# Fitting a helical minibinder to 6-carboxy-5,6,7,8-tetrahydropterin synthase

How do you cover a greasy patch that is surrounded by charges? This site on 6-carboxy-5,6,7,8-tetrahydropterin synthase from Actinomycetota mixes isoleucine, valine and aromatic side chains with many aspartates and glutamates. A binder has to shield the nonpolar surface while leaving the charged groups access to water or a suitable partner.

Target sequence: MGKYSIRVEKDYLKFSAAHFLIFSEKCERLHGHNYAVSVELEGELDETGYVFDFIVLKEFAEQHCNKLDHRTLIPSKNKNIEIVETNGSVEVKFRDKRFVFPESDVLILPIKNCTAELLASYLCQKVKEDLDDIGITNITSIKVGVEESPGQAAYYIEEIG

The starting design is a helical minibinder of 87 residues: GGSSDRADRRRFIAMLALRLMRDLMDRFGKGDDDGAELRDYIRRRPPTFRALLAAASKSIDTLSEEERREFEEFAARVDRILAELAQ

Backbone model:
Amino acid sequence: MGKYSIRVEKDYLKFSAAHFLIFSEKCERLHGHNYAVSVELEGELDETGYVFDFIVLKEFAEQHCNKLDHRTLIPSKNKNIEIVETNGSVEVKFRDKRFVFPESDVLILPIKNCTAELLASYLCQKVKEDLDDIGITNITSIKVGVEESPGQAAYYIEEIG
Amino acid sequence: GGSSDRADRRRFIAMLALRLMRDLMDRFGKGDDDGAELRDYIRRRPPTFRALLAAASKSIDTLSEEERREFEEFAARVDRILAELAQ
């Protein structure tokens, strides 16, 4: 039982972002990565013999990468930080540690930490929403890879129906 | 999602259709081949373009007047190309 898949990756599926990981006992110093992204769809062939269009998939992924690009990523579901949004600023507190950013420099994500794994699942959910919005029904799984450094990538796989 | 999330996704899909059109025109529409390369690309992917246009058409109210005209021009071109496929 073979399965069909397509994959997009490379130079235009990238974003540069700053973050700091937060654990119960530690909050990292602010730092950043040049992330590379890959998206793979597995599914059945449509009436013309395609799983999905490469250019359309690239556009989905690229637009989500663009929203993350040049932002400081803040994980709103992390239980160890307090996030306060006041007068055009975002303040993030971890114990006696405090960050303050202009609101426009920040992207608050509904995830527990901005690890490569959780960024992969976040982007996977965004692509799934796009496929759902256009009514695509032949896709059976979505796999997203997020690479923080060459050769160091995390993957998330979402099974659909 | 709340209503603002739904509205954001509606506009995202409409704007995606516009950006995709611009990208396809940049890739395939600049030659002196009378648009043959663009036409061939679209003809090989009827379900994708039908699905995309159908979804974006439901959200054209999220576009400015100028964006709407651009989308309608693109959609008409795709419709003509796909109509030829049915013959």

Every structure and outcome here is a computer's forecast of the interface, and none comes from an experiment. Each mutant carries one or more swaps in the binder and is compared with the baseline, the best design up to that point.

## Helix 3 and the loop after it

Binder A51, in helix 3, only grazes the target's I134 and I136. What does A51->Q do?

Prediction: The mutant comes out far ahead and becomes the baseline. Q51 still touches those residues lightly and now brushes target G135 too. Elsewhere, binder I13, R45 and P46 pick up target F60, I55 and Y50, respectively, while L24 and R27 leave target I55 and L20 leaves V56. The gain may reflect a resettling of the whole interface, since the glutamine's own contacts hardly explain it.

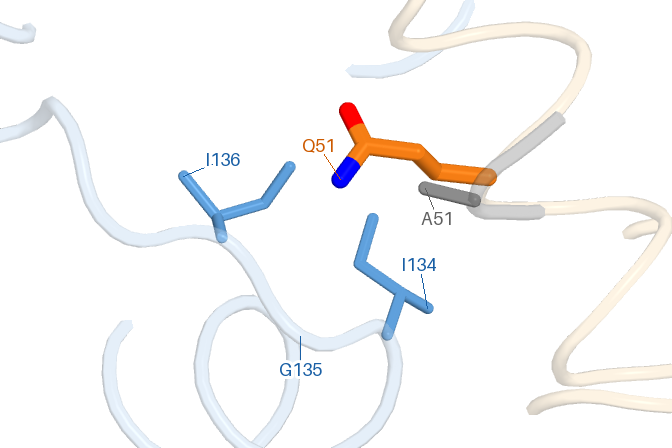
A51->Q beside target I134, G135 and I136, with the old side chain in gray, the new one in orange and target residues in blue. Dashes in these pictures mark polar contacts in a single prediction; the description keeps to bonds found in a majority of the models.

Binder S64 lies in the loop after helix 3 and has no lasting contact with the target. How does S64->P fare?

Prediction: It underperforms badly in silico. P64 makes no lasting contact either. Binder Q51 gains a hydrogen bond to the target's G135 backbone, but R45 and F49 lose target I55. Proline restricts the backbone and may disturb how the helices sit together.

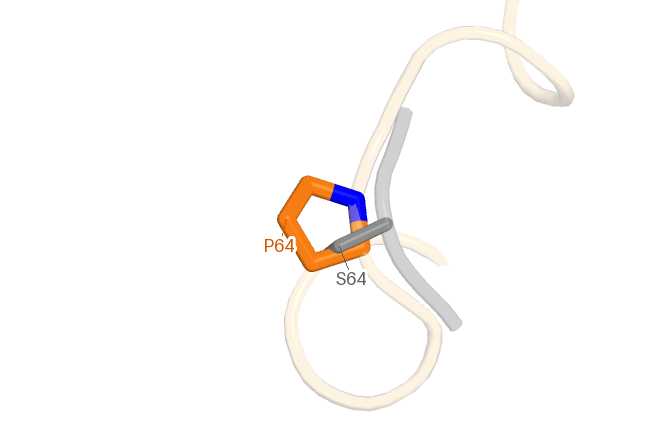
S64->P, with no target residue close enough to be drawn.

## The contact faces of helices 1 and 3

In helix 1, binder R9 lies against target E129 and forms a salt bridge with D133. What follows from R9->L?

Prediction: The mutant is predicted to bind much worse, and it has no reliable placement on the target. Leucine cannot pair with a carboxylate, so this acidic patch probably needs the positive charge.

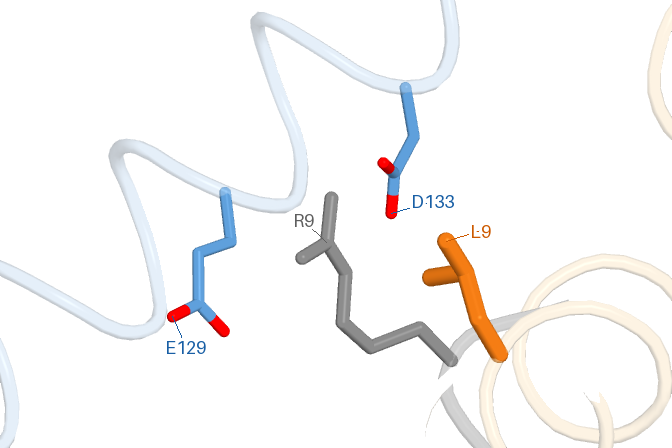
R9->L beside target E129 and D133.

On helix 3, binder F49 rests on target I55, and binder A55 on target I134. What happens with F49->Y/A55->V?

Prediction: This pair falls far behind. Y49 hydrogen-bonds to target D53 and touches V56 instead of I55. V55 stays on target I134, but binder I13 loses both I134 and F60. The hydroxyl may redirect the ring, or the valine may crowd its neighbours; the two effects cannot be separated.

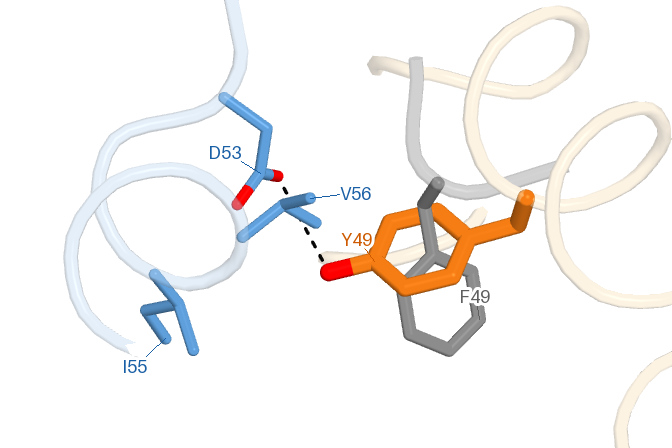
F49->Y beside target D53, I55 and V56.

Binder L16, in helix 1, meets target E59 and F60. Binder R45, in the loop before helix 3, forms a salt bridge with target D53 and leans on I55. Where does L16->I/R45->M land?

Prediction: It is about level with the baseline, which stays in place. I16 keeps the leucine's partners and adds target Q63, while M45 has no stable contact. The salt bridge looks dispensable here, unless the isoleucine is making up for its loss.

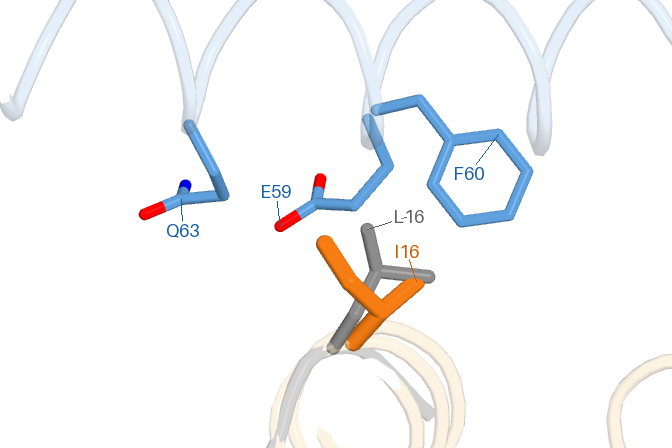
L16->I beside target E59, F60 and Q63.

Binder F12 nestles among target F60, Q63, H64, K67 and D130, and binder R19, farther along helix 1, touches Q63. What is the effect of F12->L/R19->Q?

Prediction: Modelled binding is much worse. L12 only skims target H64, K67 and D130, and Q19 only skims E59 and Q63. Leucine probably cannot fill the space of a broad aromatic ring, though losing the arginine near E59 could also contribute.

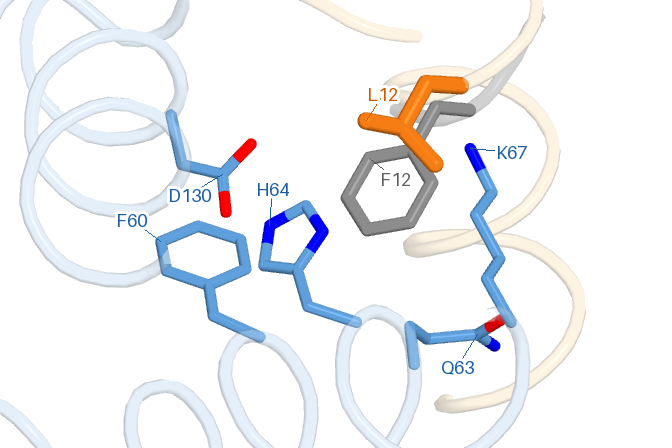
F12->L beside target F60, Q63, H64, K67 and D130.

Return to binder L16, against target E59 and F60. How does L16->N compare?

Prediction: The mutant comes out behind. N16 touches target F60 and Q63 but not E59, and binder T48 loses its hydrogen bond to the target's D53 backbone. A polar amide likely gives up water for little return beside F60, and asparagine is also a poor helix former.

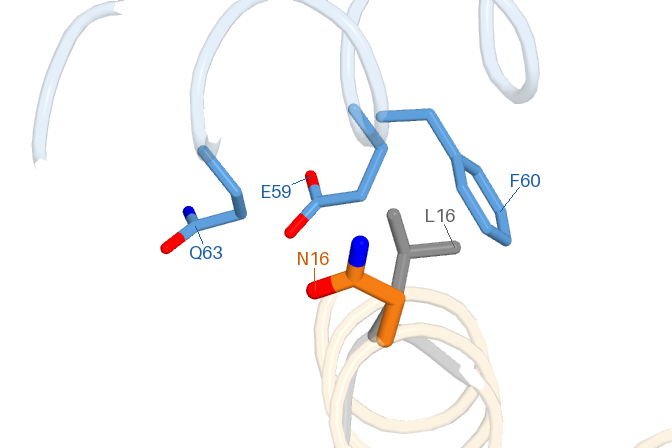
L16->N beside target E59, F60 and Q63.

The ring of binder F49 covers target I55. What comes of F49->K?

Prediction: It underperforms by a wide margin in silico, with no dependable binding geometry. Target D53 is nearby, but a flexible, charged lysine is probably a poor replacement for a ring on a hydrophobic surface.

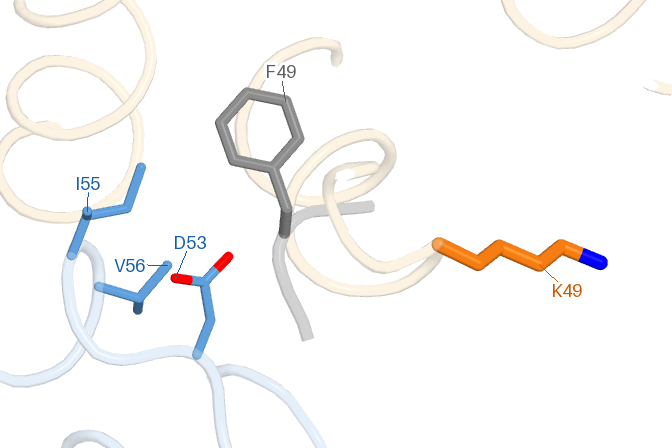
F49->K, laid onto the earlier design's pose, beside target D53, I55 and V56.

Binder F12 occupies the site between target F60, H64 and their neighbours, while L52 of helix 3 touches target V56. What does F12->A/L52->E bring?

Prediction: Binding is predicted to be far worse, and the complex has no trustworthy arrangement. Alanine would leave the ring's space empty, and glutamate would put a charge against a nonpolar residue on an already acidic target. Either could be enough.

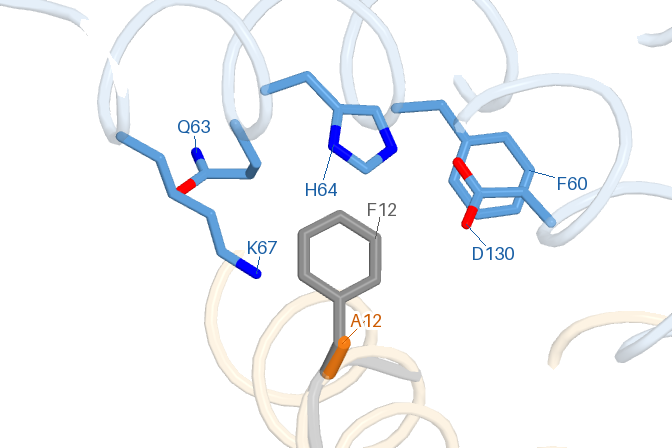
F12->A, laid onto the earlier design's pose, beside target F60, Q63, H64, K67 and D130.

Consider binder L52 alone, with its contact to target V56. What does the isomeric swap L52->I do?

Prediction: The mutant trails the baseline by a long way. I52 keeps V56 and reaches target I134, but binder I13 loses F60 and I134, and L20 moves from target I55 to V56. Isoleucine branches close to the backbone and may push helix 1 out of position. Shape seems to matter here as well as hydrophobicity.

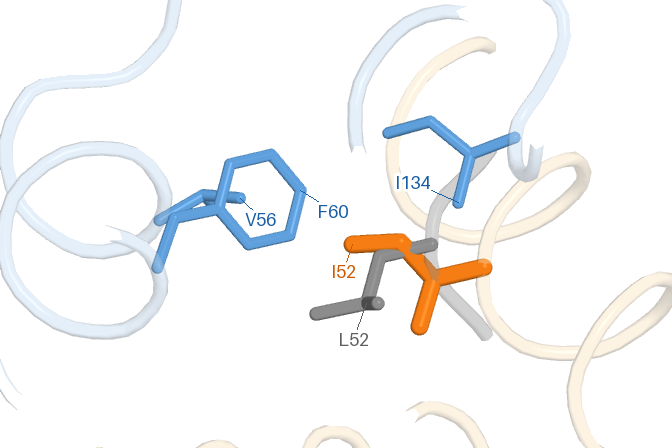
L52->I beside target V56, F60 and I134.

## The rim of the interface

Binder S3, early in helix 1, has no lasting target contact, and Q51 lightly touches target I134, G135 and I136. How does S3->G/Q51->R turn out?

Prediction: It comes out far behind. G3 stays free of the target, while R51 hydrogen-bonds to the G135 backbone. Binder I13, R45 and P46 lose the contacts that arrived with Q51. This casts suspicion on the bulkier arginine, although it is not tested alone.

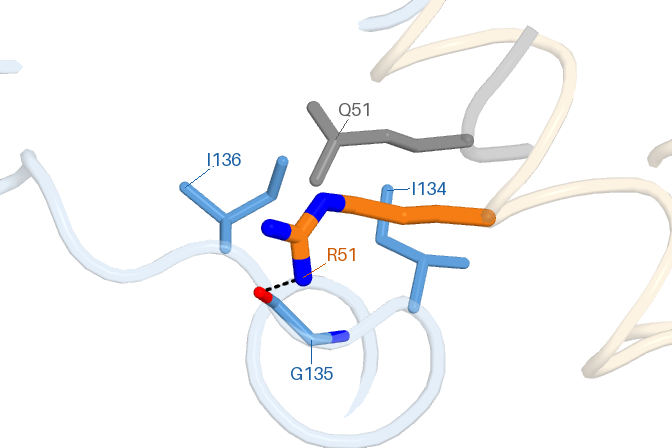
Q51->R beside target I134, G135 and I136.

Binder K58, in helix 3, makes no consistent contact with the target. What about K58->R?

Prediction: The mutant outperforms the baseline in silico and replaces it. R58 just reaches target D133. Its broader charged group may suit this acidic edge, but so faint a contact is only a partial explanation.

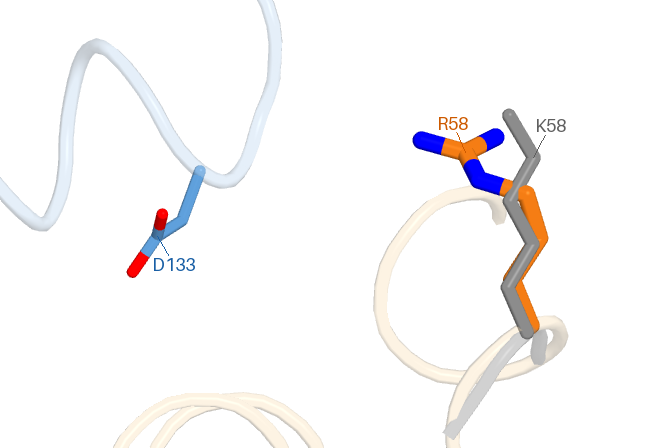
K58->R beside target D133.

Binder R45 pairs with target D53 and touches I55, whereas E67, in helix 4, has no lasting target contact. What results from R45->N/E67->D?

Prediction: The design is expected to bind much worse, and it shifts on the target. N45 touches target Y50 and hydrogen-bonds to D53, and binder D67 remains out of contact. Binder F12 loses target F60 and D130, and I13 loses F60. Since the mutant with M45 held level, the missing salt bridge is unlikely to be the whole cause. The short asparagine may pull the loop inward, or the aspartate may weaken helix 4.

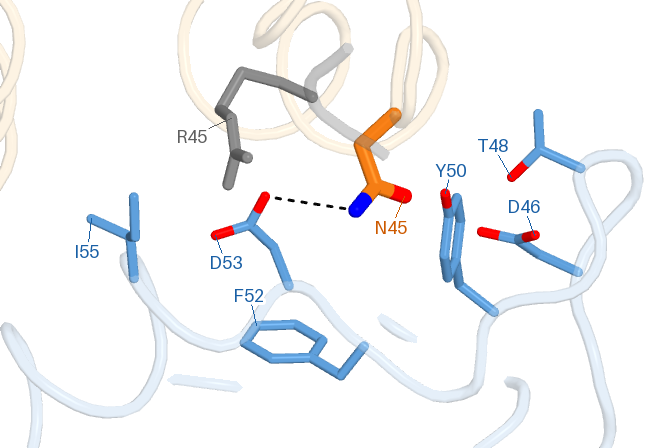
R45->N beside target D46, T48, Y50, F52, D53 and I55.

## Helix 1 and the start of helix 3

Binder L16 contacts target E59 and F60. Binder T48, in helix 3, touches target F52, D53 and V56 and hydrogen-bonds to the D53 backbone. What happens with L16->A/T48->S?

Prediction: The mutant is predicted to bind better and becomes the baseline. A16 keeps target F60, and S48 keeps F52 and the backbone hydrogen bond. Binder L20 gains target V56, R45 settles against D53, and Q51 hydrogen-bonds to the G135 backbone. Smaller side chains may let the helices sit closer, though neither swap can be credited alone.

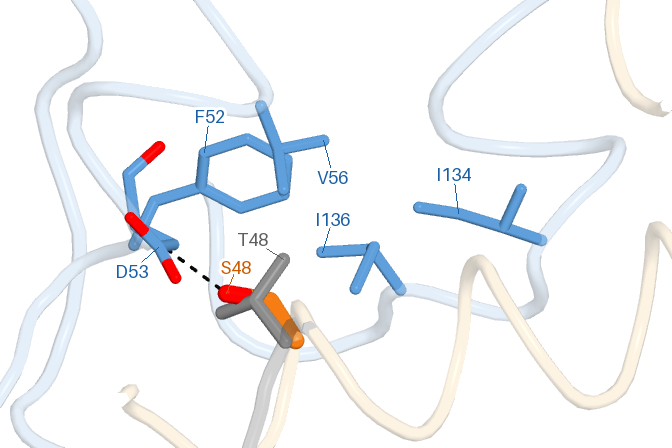
T48->S beside target F52, D53, V56, I134 and I136.

Binder S3 has no regular target partner, and P47, at the start of helix 3, rests on target D46 and T48. How does S3->G/P47->S compare?

Prediction: The two designs roughly tie, so the baseline stays. G3 remains out of contact, and S47 hydrogen-bonds to target D46 through its side chain and backbone, perhaps offsetting the lost proline packing. With G3 tolerated here, R51 looks the likelier cause of the earlier drop.

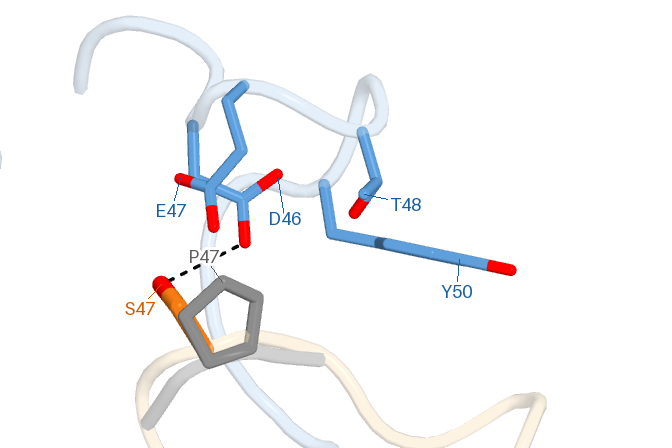
P47->S beside target D46, E47, T48 and Y50.

Binder S4, in helix 1, also lacks a lasting target contact. What does S4->A do?

Prediction: Computed binding is essentially unchanged, and the swap is not kept. A4 stays clear of the target, which is probably why it matters little, although binder R45 loses some packing against target D53.

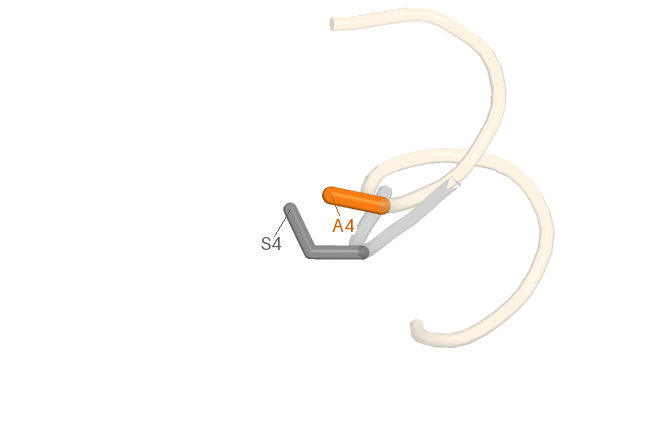
S4->A, with no target residue close enough to be drawn.

## What this target wants

The best design overall carries L16->A/T48->S/A51->Q/K58->R. It comes out far ahead of the start, and its interface is predicted with confidence.

Its sequence: GGSSDRADRRRFIAMAALRLMRDLMDRFGKGDDDGAELRDYIRRRPPSFRQLLAAASRSIDTLSEEERREFEEFAARVDRILAELAQ

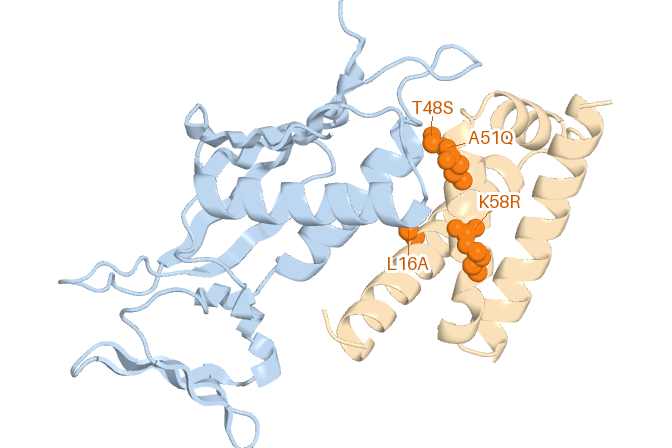
The whole final complex, with the target in pale blue, the binder in pale orange and the side chains that differ from the start as orange spheres.

The predictions favor a closely fitted nonpolar centre. On binder helix 1, that means an aromatic F12 beside target F60 and H64, with I13 against F60 and I134, and L20 against I55 and V56. On helix 3, it means F49 on target I55 and leucine at 52 against V56 and F60. Position 16 appears to need a nonpolar residue, and alanine does well there when combined with S48.

Around that centre, the predictions favor arginine at binder positions 9 and 58, near target D133. They also favor S48 and Q51, whose hydrogen bonds go to the target backbone at D53 and G135. Binder positions 3, 4 and 47 appear more forgiving.

The swaps to avoid are leucine at binder position 9, asparagine at 16, lysine at 49, isoleucine at 52 and proline at 64. Shrinking F12 or placing arginine at 51 is also suspect, though each appears only with a second swap. Several mutants gain a hydrogen bond and still fall behind in the prediction, often as I13 leaves target F60 or I134, so judge each new contact by what happens to the packing around it.